Q: What chemical problem does this site pose?

A: The target, an RNA polymerase sigma-70 region 2 domain-containing protein from Bacillus, presents a largely helical surface that mixes valines and tyrosines with lysines and arginine. A binder must cover greasy patches while leaving the charges partnered or in water. All structures and binding outcomes here are computed predictions, not measurements.

Q: The target sequence is: MKAIPDAFACMARYLMEDDEASAELWNKVLLAAKKNGLGNDEEAILPAAVESLRVLMRKMKSSQPAKSPAAYFYVVIDRKLKLLKVHF

The first baseline, a 90-residue minibinder, is: SEELKKLEKEKKELLKILEKIQDKWFEDAFKELNKKGVDYSAKNKDNGPGGKPARQLDAIQKPLDKKYKKQYDKYENKLKKVVKKIKELQ

Here is the predicted structure of the unmutated complex.
Amino acid sequence: MKAIPDAFACMARYLMEDDEASAELWNKVLLAAKKNGLGNDEEAILPAAVESLRVLMRKMKSSQPAKSPAAYFYVVIDRKLKLLKVHF
Amino acid sequence: SEELKKLEKEKKELLKILEKIQDKWFEDAFKELNKKGVDYSAKNKDNGPGGKPARQLDAIQKPLDKKYKKQYDKYENKLKKVVKKIKELQ
């Protein structure tokens, strides 16, 4: 598995409390990046990925936590990366 | 330059509008996700491309993409023009 950026890994590990679940979220980031034509450009992708973790964290702490955190996260990151294509 | 400052302001305003459209899209999507309970975890052996979770996500997203397409495309096209003008001035 490719190295997970430290900023993402630390936050994902805190949120998921499981190294395997944390790595899976990064895999969803890579899938969304490929779908949106950004490849593995970590510098372009990482800010959106970290912000998407914050969105997931807020949802999981809410009165109605996401029933499927991975699906929720993927929908969030996929949409955020779609906007990045307009800027780059 | 004054033109560049004006264009950067317009860029920020367009990004705000697009963000609001995305927020509405997300609100609708999250209601559907909670209803359907899509299992996209690594433990689900069907979680690959073309599997049931991927099809469920497509079924949620595609109608919502259609619902918001006109207003999203309007502002996205305006943003692309502004970004191009900014690049030409730099």

In the binder's first helix, Ala29 only grazes target Val75. Should we expect Ala29Trp to improve it?

A: No, expect a decline. The variant has no reliable predicted placement on the target, perhaps because tryptophan needs more room than this position offers.

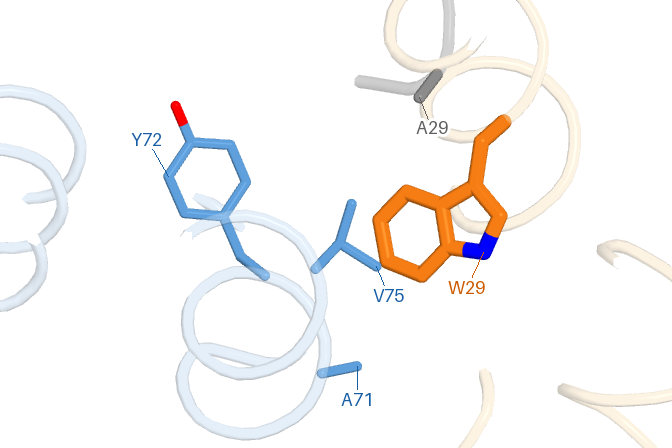
Ala29Trp, with the old side chain gray, the new one orange, and target Ala71, Tyr72 and Val75 blue. Throughout, dashed lines are the polar contacts of just the one model drawn; the discussion ignores those that don't recur across predictions.

Q: Leu57, in the binder's second helix, rests against target Tyr74. Does Leu57Glu make a better or worse binder?

A: A much worse one is predicted, with no dependable pose. Putting a carboxylate on a nonpolar patch probably costs both packing and hydration.

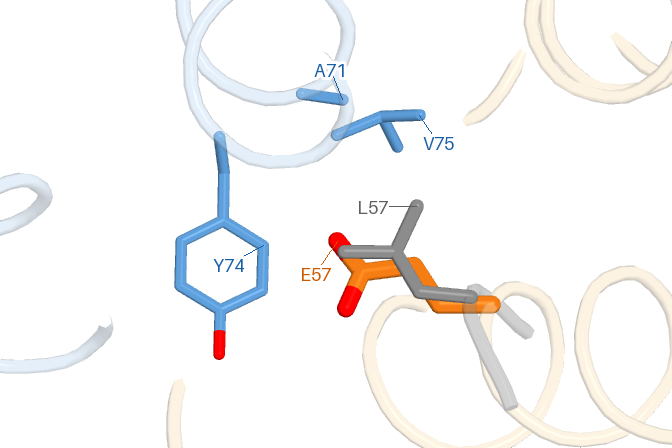
Leu57Glu laid onto the baseline pose, with target Ala71, Tyr74 and Val75.

Q: Ser41, in the binder's loop, brushes target Ala70. Gain, loss or no change from Ser41Tyr?

A: A predicted loss. The new contacts are uncertain, but a large ring may crowd the loop.

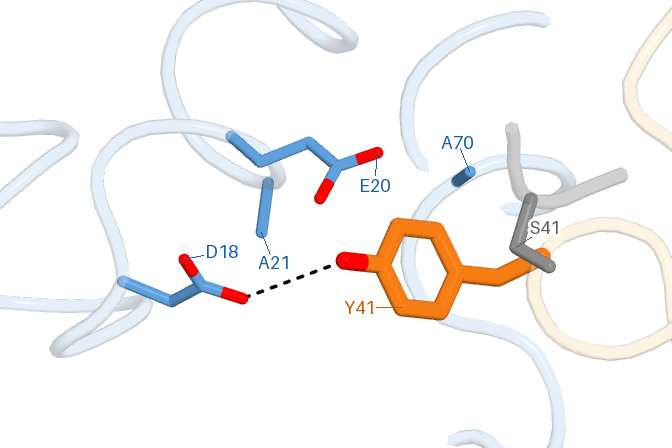
Ser41Tyr with target Asp18, Glu20, Ala21 and Ala70.

Q: Asp65, in the binder's second helix, forms a salt bridge with target Arg79. Does the Asp65Glu variant bind more tightly than the baseline?

A: No, predicted binding is far weaker, and no clear pose emerges. The charge is unchanged, so the extra methylene may put the carboxylate out of position.

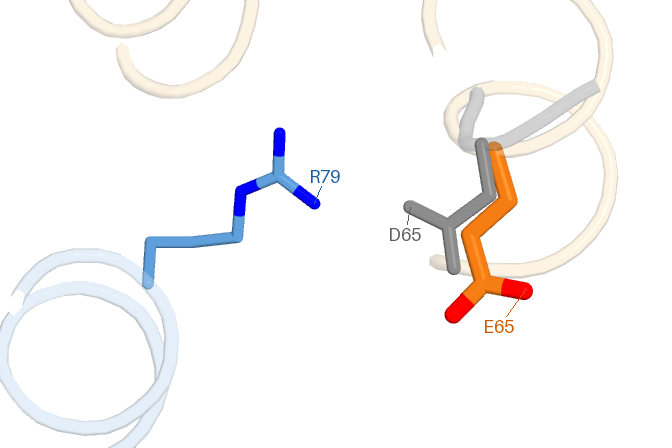
Asp65Glu laid onto the baseline pose, with target Arg79.

Q: Phe26, in the binder's first helix, lies against target Val75, Val76 and Arg79. Is the Phe26Trp version a better binder?

A: No, it is predicted to be far poorer and cannot be placed reliably. The larger indole may fit badly where a phenyl ring sits.

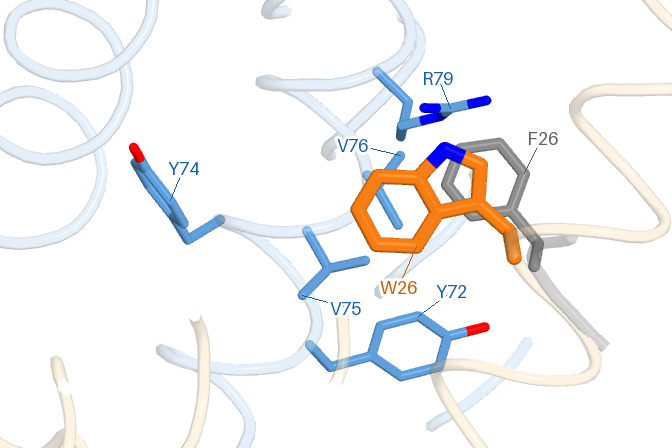
Phe26Trp laid onto the baseline pose, with target Val75, Val76 and Arg79.

Q: Back at binder Ser41, which skims target Ala70, should we expect improvement from Ser41Phe?

A: No, expect a decline, again with an uncertain pose. Both rings fare badly, which suggests that bulk or the loss of serine matters more than tyrosine's hydroxyl.

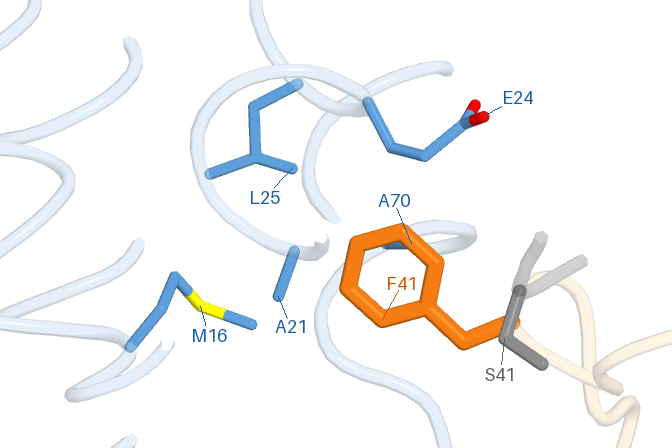
Ser41Phe with target Ala21, Glu24, Leu25 and Ala70.

Q: Leu33, in the binder's first helix, contacts target Ala71, Tyr72 and Val75. Does Leu33Ile make the binder better or worse?

A: Much better, by prediction, and this becomes the baseline. Isoleucine touches the same three residues, but its branch nearer the backbone may reseat the helix. Binder Phe26, Phe30 and Leu57 gain contacts with target Lys80, Lys59 and Ala71, respectively. Binder Leu15 and Phe26 leave target Leu83 and Val75, and binder Asn34 loses a backbone hydrogen bond to target Lys67.

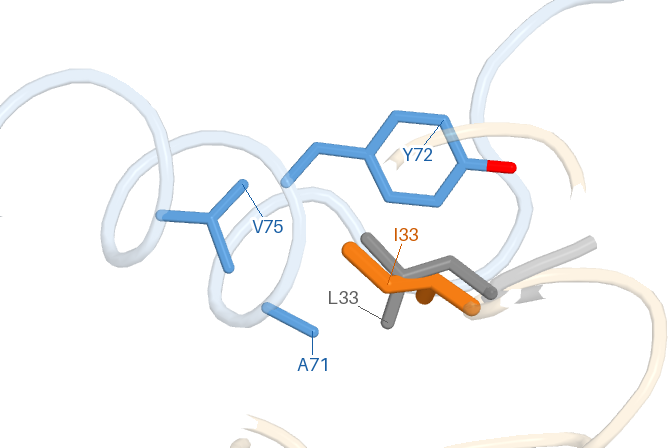
Leu33Ile with target Ala71, Tyr72 and Val75.

Q: One turn away, binder Phe30 meets target Lys59, Tyr72 and Val76. Gain, loss or no change from Phe30Gly?

A: A predicted gain, and the swap is kept. Glycine hardly reaches target Lys59 and Tyr72, while binder Asn34 gains a hydrogen bond to the backbone of target Pro65. Binder Tyr40 and Leu57 lose contact with target Ala70 and Tyr74, respectively. Glycine usually destabilizes helices, but removing the ring may let its neighbors settle better.

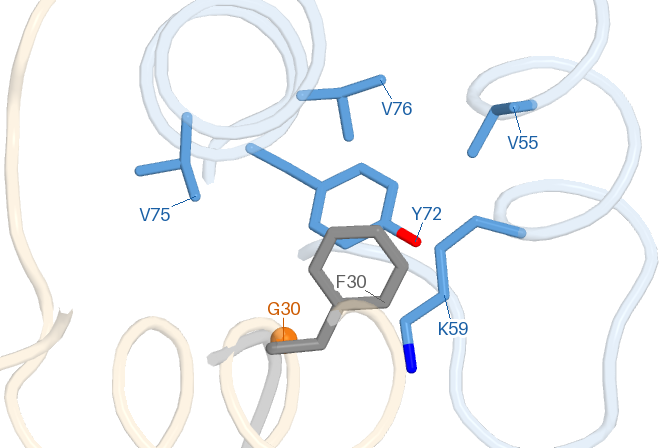
Phe30Gly with target Lys59, Tyr72 and Val76.

Q: Binder Ala29 still just reaches target Val75. Does Ala29Trp bind more tightly than this new baseline?

A: No, modelled binding is far weaker, without a trustworthy pose. Removing the neighboring ring apparently makes no usable room for tryptophan.

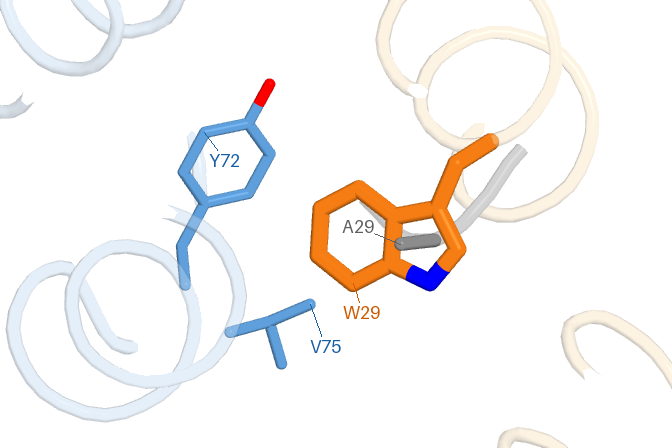
Ala29Trp with target Tyr72 and Val75.

Q: Tyr40, in the binder's loop, makes a backbone hydrogen bond to target Lys28 and leans on target Lys28, Ala71 and Tyr74. Is the Tyr40Trp version better?

A: No, it is predicted to be poorer. Tryptophan keeps that packing and adds target Leu31, but the hydrogen bond disappears, possibly because the larger ring shifts the loop.

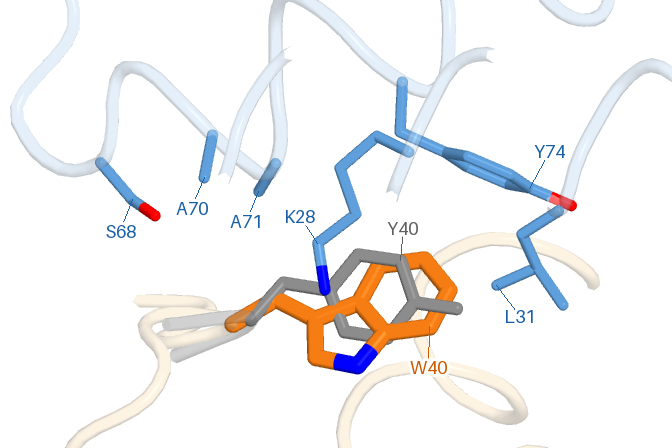
Tyr40Trp with target Lys28, Leu31, Ala71 and Tyr74.

Q: Asn34, in the binder's first helix, hydrogen-bonds to the target backbone at Pro65 and Lys67 and touches target Ala66 and Lys67. Should we expect Asn34Tyr to help?

A: No, expect a decline. Tyrosine still touches and hydrogen-bonds to target Lys67, and binder Tyr40 regains target Ala70, but the bonds to the target backbone vanish. The ring probably holds its hydroxyl too far out to make them.

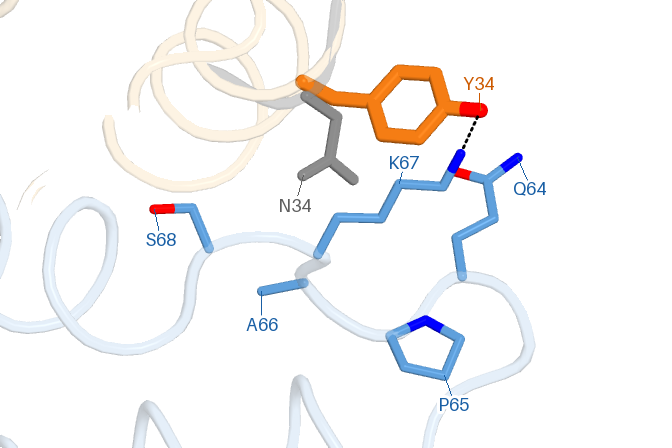
Asn34Tyr with target Pro65, Ala66 and Lys67.

Q: The binder's own Tyr72, in its second helix, sits against target Leu83. Does Tyr72Phe make it better or worse?

A: Better, by prediction, so this becomes the baseline. The ring now meets target Arg79. Binder Leu18 picks up target Leu83, and binder Gln22 reaches target Arg79 and Lys80, although binder Asp58 loses its salt bridge to target Lys35. Without a hydroxyl to keep hydrated, the ring may settle more easily along the arginine.

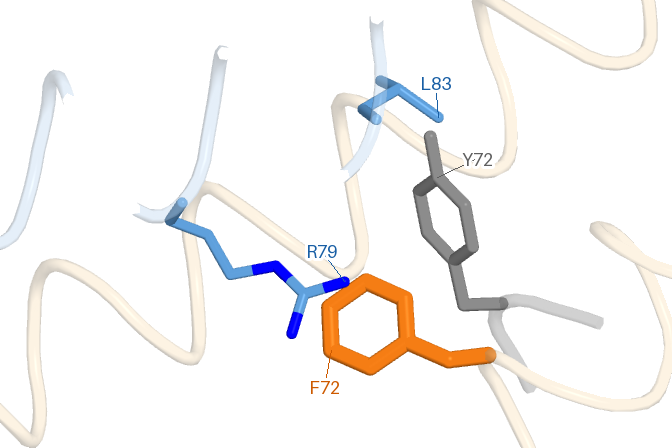
Binder Tyr72Phe with target Arg79 and Leu83.

Q: Leu15, in the binder's first helix, contacts target His87. Gain, loss or no change from Leu15Arg?

A: A predicted loss. Arginine only skims target Phe88. Binder Asp58 recovers its salt bridge, and binder Phe72 and Leu79 reach target Leu83 and Phe88. However, binder Leu18 and Gln22 leave target Leu83 and Lys80, and binder Gln61 loses a hydrogen bond to target Asp78. A long, charged side chain probably unsettles the packing here.

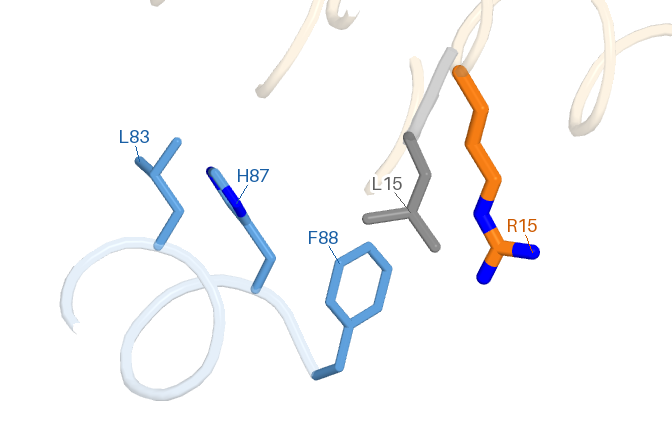
Leu15Arg with target Leu83, His87 and Phe88.

Q: Glu19, in the same binder helix, lightly touches target Leu83. Does the Glu19Val variant bind more tightly?

A: No, predicted binding is essentially unchanged, so the baseline stays. Valine makes no lasting target contact, suggesting a peripheral position.

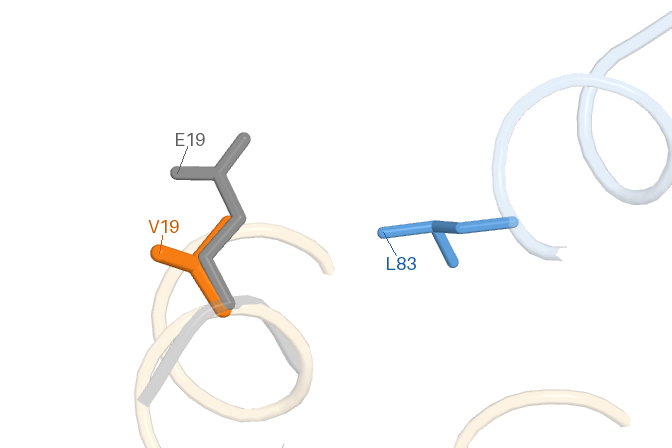
Glu19Val with target Leu83.

Q: Lys87, in the binder's second helix, hydrogen-bonds to the backbone of target Phe88. Is the Lys87Phe version better?

A: No, they are predicted to be on par, and lysine stays. Phenylalanine finds no consistent partner, so the lost bond probably contributes little.

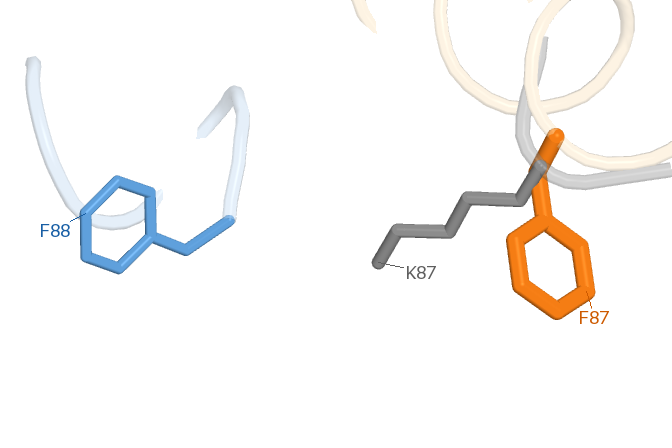
Lys87Phe with target Phe88.

Q: Binder Asn34 still bonds to the target backbone at Pro65 and Lys67. Should we expect improvement from Asn34Glu?

A: No, expect no meaningful change, so asparagine stays. Glutamate touches target Ala66 and Lys67 and keeps a bond to the latter's backbone. Since tyrosine lacks that bond, it may matter more than the one to target Pro65.

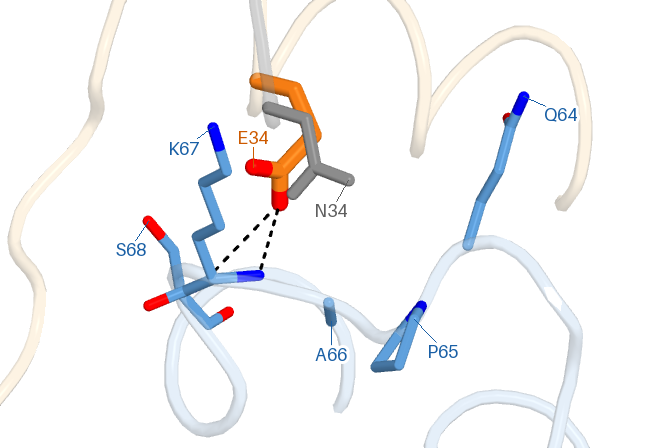
Asn34Glu with target Pro65, Ala66 and Lys67.

Q: Binder Phe26 now lies against target Val55, Val76, Arg79 and Lys80. Does Phe26Trp make this baseline better or worse?

A: Worse, by prediction. Tryptophan keeps those partners, but binder Leu57 loses target Val75. Here too the indole may be oversized, disturbing packing nearby.

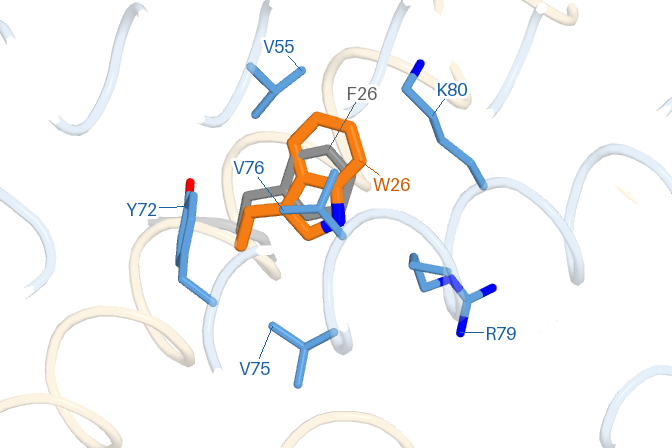
Phe26Trp with target Val55, Val76, Arg79 and Lys80.

Q: Which design comes out best overall?

A: Phe30Gly/Leu33Ile/Tyr72Phe, predicted to be far better than the start, with a confidently modelled interface. Its sequence is: SEELKKLEKEKKELLKILEKIQDKWFEDAGKEINKKGVDYSAKNKDNGPGGKPARQLDAIQKPLDKKYKKQFDKYENKLKKVVKKIKELQ

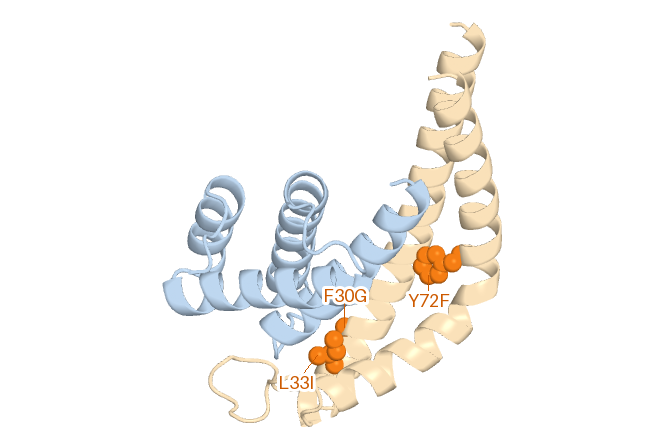
The final complex, target pale blue and binder pale orange, with side chains that differ from the start as orange spheres.

Q: What does this target want from a binder?

A: The predictions favor closely fitted nonpolar side chains over target Ala71, Tyr72, Val75 and Val76, supplied by binder Trp25, Phe26, Ile33 and Leu57, with small residues at binder positions 29 and 30. Around target Arg79, they favor binder rings, including Phe72, alongside salt bridges from binder Asp65 and Glu76.

They also favor leucine at binder position 15, a side chain at 34 that can hydrogen-bond to the target backbone, and tyrosine at 40, which preserves the loop's backbone bond. Binder positions 19 and 87 tolerate the swaps tried.

On the binder, they disfavor tryptophan at 26, 29 or 40, tyrosine at 34, aromatic rings at 41, charges replacing the leucines at 15 or 57, and even the small extension from aspartate to glutamate at 65.